A minibinder against a Fusarium ricin B lectin domain-containing protein

Let's begin with a tryptophan, the very last residue of the target chain, whose broad aromatic ring lies in the site we are looking at. The target is a ricin B lectin domain-containing protein from Fusarium, and the binder is a 63-residue minibinder. Every structure here is predicted, and every verdict on binding is computed from those structures rather than measured.

Here is the target: MSDNPPQPPKPKFVAAFNFRIEQTGAMIDLAGGTGPVISYGQYYHETNKNQIWSVYMSPYNENLFIKSEANQQWLVANGHGQRVTTGNPSWSDENAQWVIRGGDIRNLTNDTTISIWSVKYPECVLDLEGGKGPGSPILTYKHHSGPNQIFKLWKRW

And here is the starting binder: MSSKLDEKIKKELAEELKKKGYPPPPEALEKIVEKMKDGELDVSNFGPEEAAFLRKIAEKYLK

The predicted pose of the binder on its target:
Amino acid sequence: MSDNPPQPPKPKFVAAFNFRIEQTGAMIDLAGGTGPVISYGQYYHETNKNQIWSVYMSPYNENLFIKSEANQQWLVANGHGQRVTTGNPSWSDENAQWVIRGGDIRNLTNDTTISIWSVKYPECVLDLEGGKGPGSPILTYKHHSGPNQIFKLWKRW
Amino acid sequence: MSSKLDEKIKKELAEELKKKGYPPPPEALEKIVEKMKDGELDVSNFGPEEAAFLRKIAEKYLK
């Protein structure tokens, strides 16, 4: 009855961004260029690439893949309450696929607020684990609309 | 085949964006300059400091 779906084509580059967390103004950061994925204040020196994430869009379904410019690996969801990581998925792996709500990735302004939803864990969004200040982990977590789950994307290129 | 003006804009962009962290790859810089010259660069999606800087460069060289 059902056919296998077509293999997803390679996603296409949209833009590179800093991902700014509304609650704190800090950025999603790949610590040390290798991980873990944390919240950290914006800084202006050569390791700034740890805070630059290139967004790619699947032409097949328009889901997003998010790549670290520091290690060239892709952001991976690991479940509710779990820290996100970077990895090397296939283009069919839903754990590396994301959608945004609140805007269109091709037509954001630096003041547009969005939430970033996991395809694999569809009730979960990117979330700053609270209470720890700089270095706090970025998780996927069940959506509750708190400011720690709201982002502004600031284009770098 | 870049013009003399293009090279001045690219040089200033590269120098200033380097102060703000990791600079764009060369091909991204070319595209930014191209869109700036055509009046098609949408700076509203860049970070506020980057947007202000891009506007300043456009006013300096393209007015």

That tryptophan is W157, and binder residues Y22, P24, P25 and A28 gather around it. Binder K20 rests against target Y44, while the binder loop from S44 to F46 runs along target T109, N110, K155 and R156. Each trial makes one mutation in the best design so far, which I'll call the template.

The first trial is P to K at position 23, a loop proline that only grazes target W157. This mutation is expected to weaken binding greatly. No reliable bound arrangement emerges. With so little contact to lose, the proline probably matters for the shape of its loop.

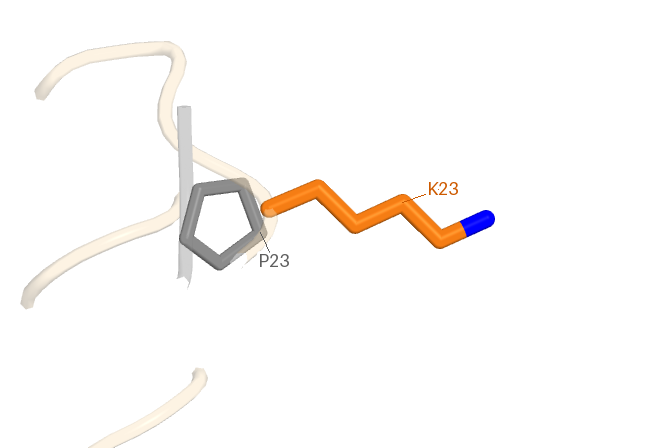
P to K at position 23, overlaid on the template's pose, with the old side chain gray and the new one orange; target residues, otherwise blue, are too distant to appear. In every panel, a dashed line is a polar contact in that particular model; a bond that most other predictions lack is treated as absent in the text.

Next is K to L at position 20, in the first helix, where lysine leans on target Y44. If we apply this, predicted binding goes up sharply. Leucine still meets Y44 and adds a backbone hydrogen bond to target N48. Binder Y22 gains a backbone hydrogen bond to N48 too and touches target E46, while binder E49 reaches Y44. A compact hydrophobic side chain plausibly sits better on the aromatic ring and settles its neighbors. This variant becomes the template.

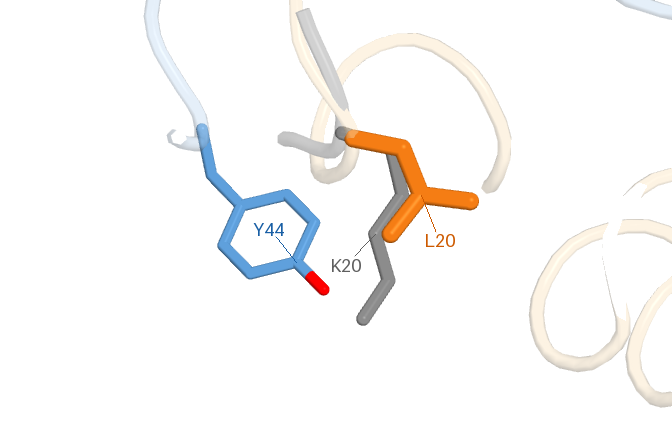
K to L at position 20, beside target Y44.

Now take P to M at position 24, a loop proline lying against target W157. With this change, binding is likely to be far poorer. The binder cannot be placed with confidence. Methionine is hydrophobic too, so I suspect that what's missing is proline's rigid ring.

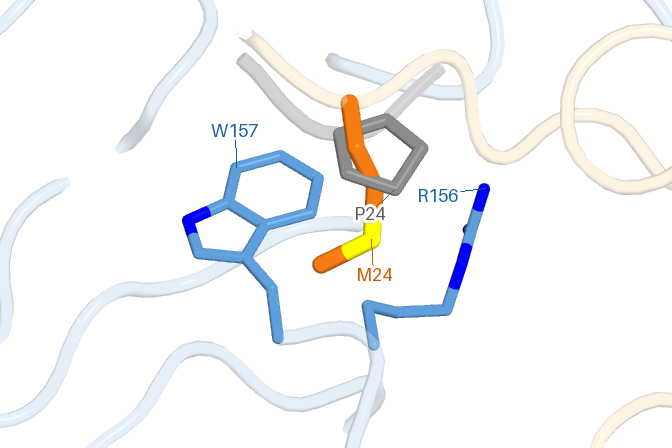
P to M at position 24, overlaid on the template's pose, with target R156 and W157.

In the other loop we try N to D at position 45. Asparagine lies against target K155, and their backbones share a hydrogen bond. For this variant, we'd expect binding to be much weaker than the template's. No convincing complex forms in the prediction, although an acid beside a lysine sounds attractive. Perhaps stripping water from the charge costs more than the pairing returns.

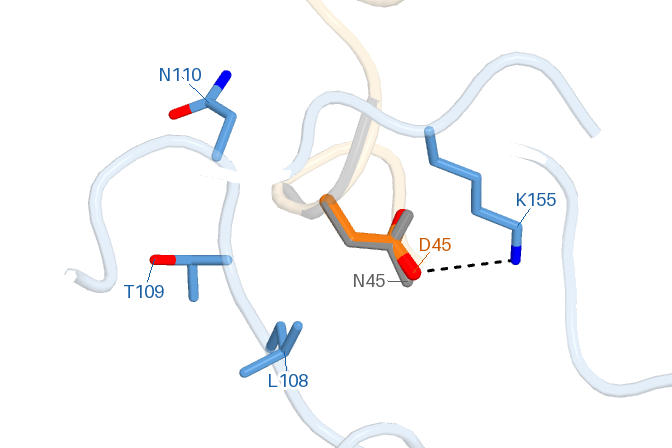
N to D at position 45, with target L108, T109, N110 and K155.

Consider D to E at position 42, a loop residue with no lasting target contact. As a result of this mutation, a great deal of predicted affinity is lost. Glutamate makes no lasting contact either, but the interface rearranges. Binder Y22 trades its contacts with target E46 and R156 for E69, binder E27 meets target F13, and binder S44 loses its backbone bond to target N110. The local contacts don't explain why.

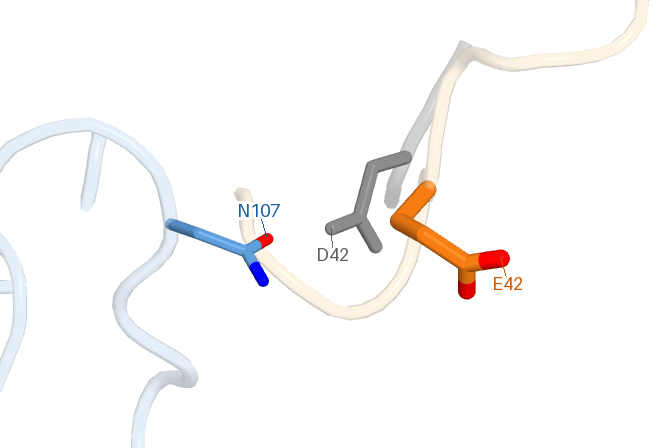
D to E at position 42, near target N107.

Then comes N to Q at position 45, again replacing the asparagine that touches target K155 and pairs with its backbone. Here, predicted binding goes up. Glutamine keeps those contacts and adds another hydrogen bond to K155, presumably because its neutral amide reaches farther. The gain comes even though binder K35 now sits near the like charge of K155. The template now carries L20 and Q45.

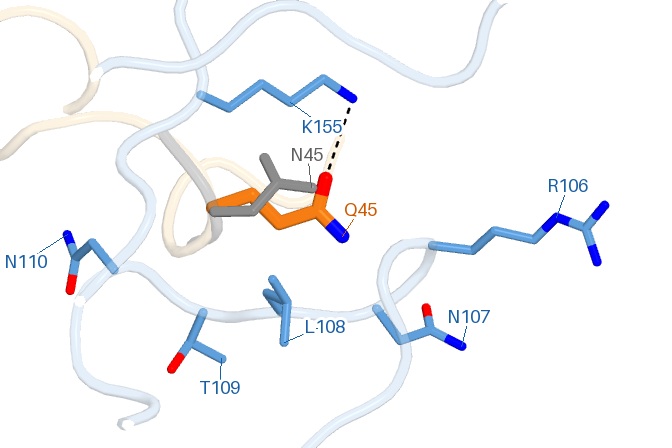
N to Q at position 45, with target R106 through N110 and K155.

We turn to P to I at position 24, the proline resting on target W157. This mutation is expected to weaken binding severely. As with methionine, there is no dependable pose, which suggests that hydrophobic bulk, flexible or branched, cannot stand in for proline's shape.

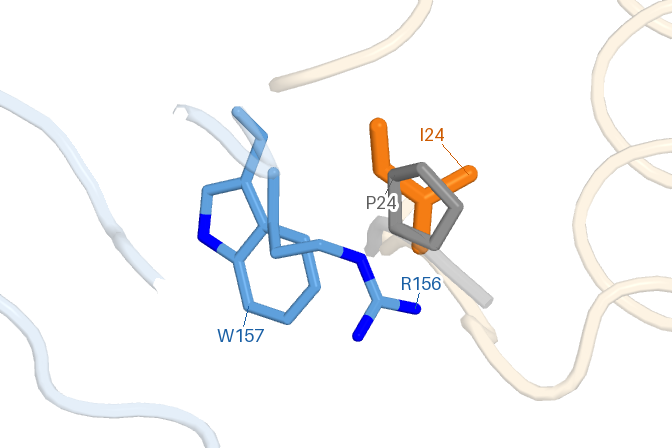
P to I at position 24, overlaid on the template's pose, with target R156 and W157.

Nearby is A to G at position 28, where the second helix touches target W157. Apply it, and modelled binding goes down steeply. The binder's placement becomes uncertain. Glycine removes the methyl group that meets the ring and also tends to loosen helices, so either effect could be responsible.

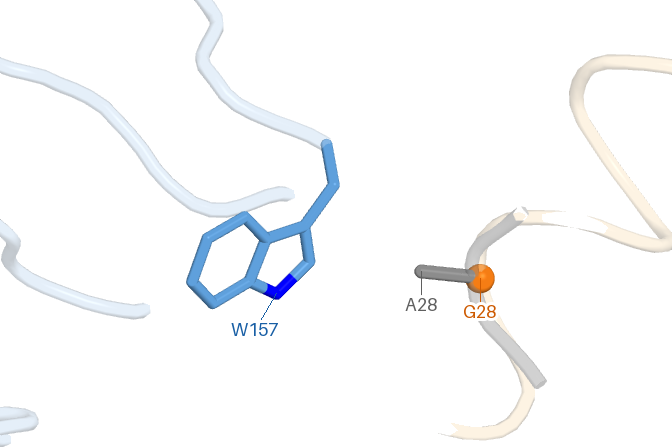
A to G at position 28, overlaid on the template's pose, with target W157.

What about S to T at position 44? This loop serine touches target T109 and bonds backbone to backbone with N110. If we make the change, binding is likely to be poorer. Threonine keeps that bond and adds another to N110, but the T109 contact disappears. Its extra methyl may spoil a close fit.

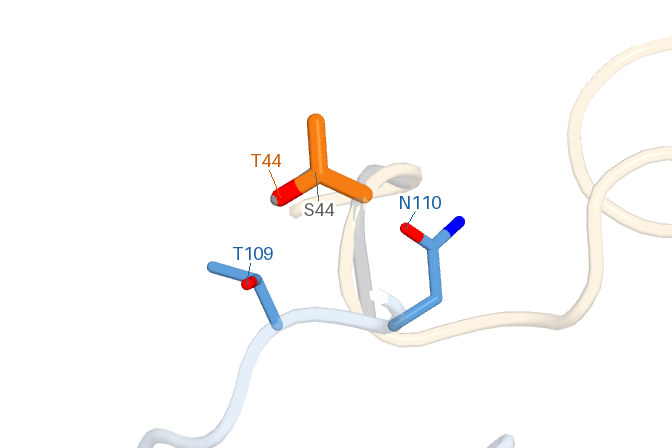
S to T at position 44, with target T109 and N110.

Our next trial is L to V at position 20, where leucine contacts target Y44 and has a backbone hydrogen bond to N48. For this variant, we'd expect weaker binding than the template's. Valine still touches Y44, but the N48 bond is gone. The shorter side chain, branched close to the backbone, may seat the helix differently.

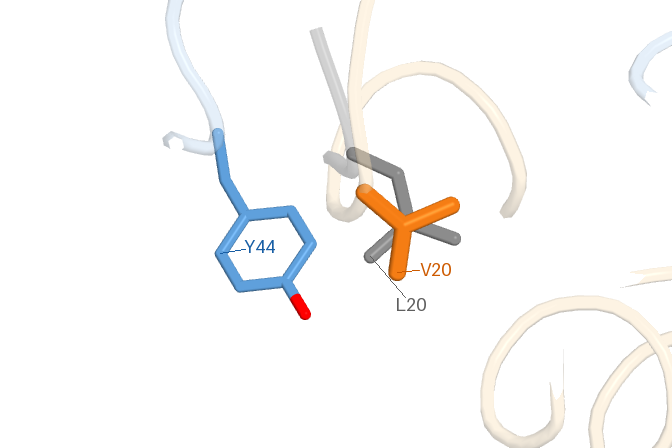
L to V at position 20, beside target Y44.

One residue along is G to Q at position 21, a loop glycine that just brushes target Y44, H45, E46 and N48. With this mutation, much of the computed affinity is lost. No trustworthy pose is found. There may be little room for a side chain, or the turn may need backbone angles that favor glycine.

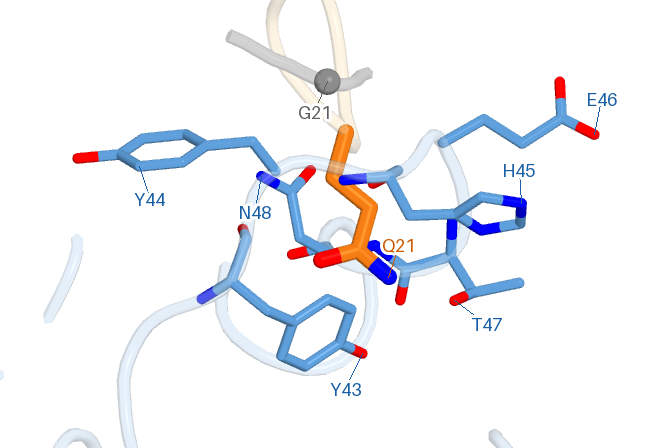
G to Q at position 21, overlaid on the template's pose, with target Y43 through N48.

We also have G to T at position 21, replacing the same glycine that skims the target's Y44 to N48 stretch. Predicted binding goes far down. Again the complex is ill defined, so glutamine's length is probably not the whole problem.

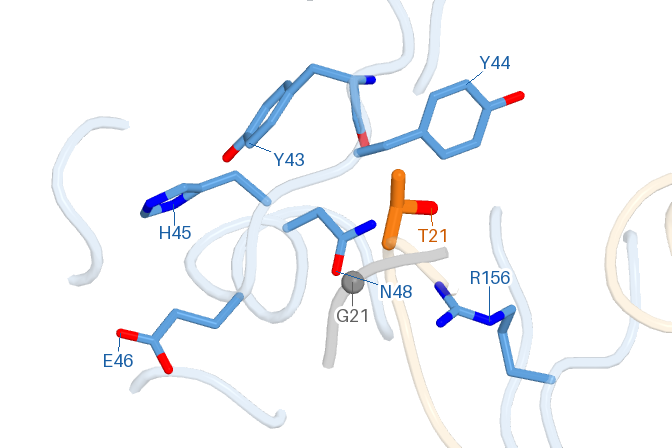
G to T at position 21, overlaid on the template's pose, with target Y43 through E46, N48 and R156.

Now for F to D at position 46. This loop phenylalanine lies against target K155 and R156, with a backbone hydrogen bond to N110. The mutation is expected to weaken binding drastically. The binder finds no clear seat. K155 and R156 are positive, but their long side chains seem to serve here as a surface for a ring, which a small acid cannot cover.

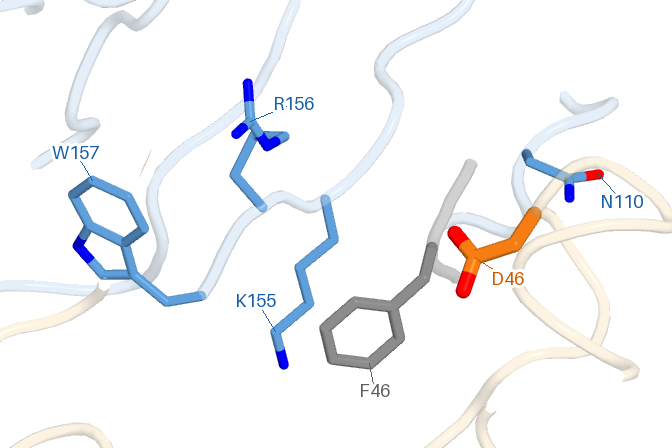
F to D at position 46, overlaid on the template's pose, with target N110, K155, R156 and W157.

Take G to F at position 21, the glycine lightly touching target Y44 and its neighbors. If this is applied, computed binding drops a long way. The binder shifts, and phenylalanine finds no stable partner. Binder L20 leaves Y44, and both L20 and Y22 lose their backbone bonds to target N48. That again points to a turn best suited to glycine.

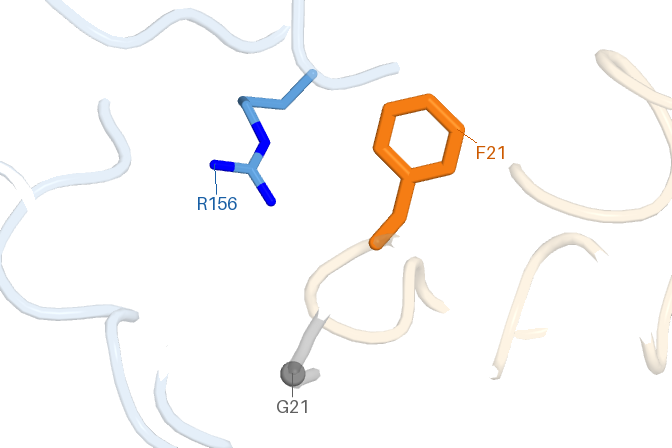
G to F at position 21, with the template overlaid on the new pose and target R156 drawn.

Next, L to K at position 20 restores the starting lysine, now alongside Q45, in place of the leucine that engages target Y44 and N48. Binding is likely to be poorer. Lysine touches Y44 but lacks the N48 bond. Binder E49 lets go of Y44 and binder E50 loses a salt bridge to target R156, though binder S44 gains a bond to target N110. Leucine appears to support contacts beyond its own.

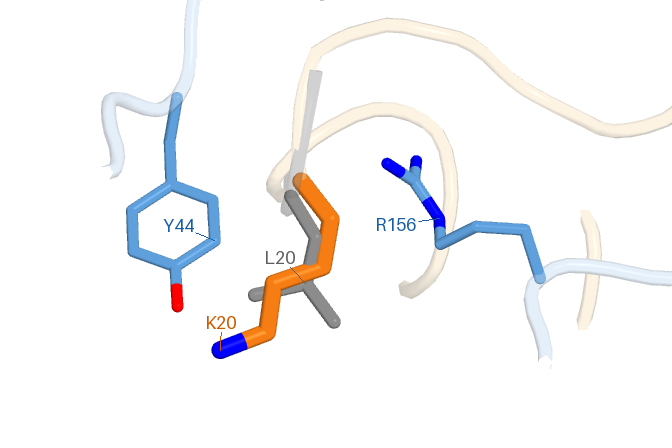
L to K at position 20, with target Y44 and R156.

Consider Q to F at position 45, where glutamine rests on target K155, pairs with its backbone and makes a further hydrogen bond to it. For this variant, we'd expect binding to be far weaker than the template's. The prediction gives no credible placement for the binder. An aromatic ring lacks the amide's hydrogen bonding and may be too bulky for this spot.

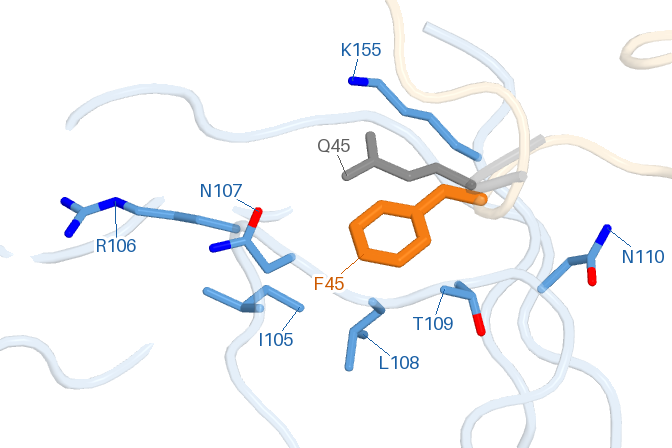
Q to F at position 45, overlaid on the template's pose, with target I105 through N110 and K155.

In the third helix we try E to I at position 50, the glutamate salt-bridged to target R156. As a result, predicted affinity is lost. Isoleucine touches R156 but cannot pair with its charge, and binder L20 and Y22 lose their backbone bonds to target N48. The salt bridge may help keep the binder aligned.

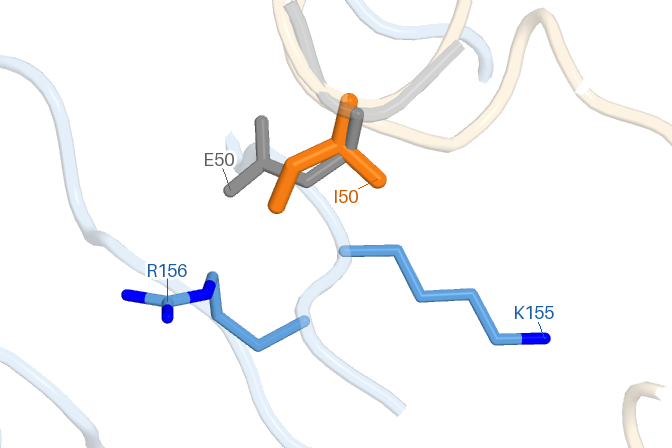
E to I at position 50, with target K155 and R156.

Beside it is E to V at position 49, where glutamate lies against target Y44 and hydrogen bonds to it. Here, modelled binding goes down. Valine makes no lasting target contact, and binder L20 and Y22 again lose their bonds to target N48, while binder S44 gains one to target N110. Valine is probably too short to reach the tyrosine, and its side chain cannot hydrogen bond.

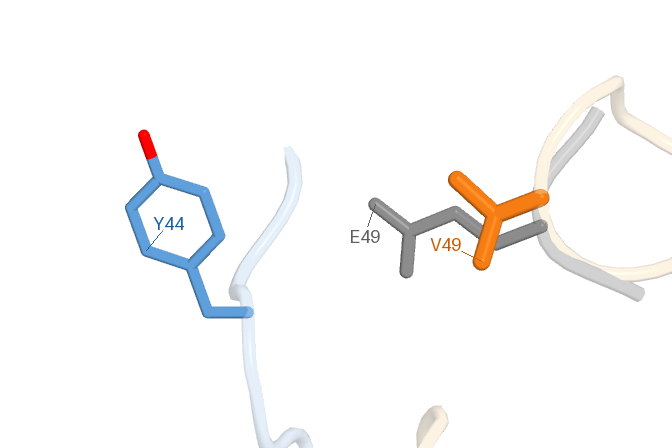
E to V at position 49, near target Y44.

The best design overall carries K to L at position 20 and N to Q at position 45. It is predicted to bind far better than the start, with a confidently modelled interface.

Here is its sequence: MSSKLDEKIKKELAEELKKLGYPPPPEALEKIVEKMKDGELDVSQFGPEEAAFLRKIAEKYLK

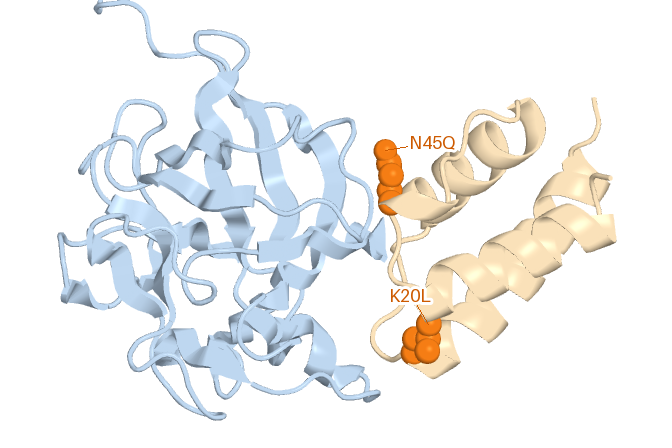
The whole final complex, with the target pale blue, the binder pale orange, and the mutated side chains L20 and Q45 as orange spheres.

So what does this target want from a binder? The predictions favor a snug cradle for target W157, built from binder Y22, P24, P25 and A28, with G21 and P23 apparently shaping the loop. At target Y44, they favor leucine at binder position 20 and a hydrogen-bonding glutamate at 49. Along target T109, N110, K155 and R156, they favor a small serine at binder position 44, a long neutral amide at 45, an aromatic ring at 46 and an acid at 50.

They argue against adding a side chain at binder position 21, replacing the prolines at 23 and 24, removing the methyl at 28, or lengthening the acid at 42. They also disfavor lysine or valine at 20, threonine at 44, aspartate at 45 or 46, phenylalanine at 45, and branched hydrophobic side chains in place of the glutamates at 49 and 50.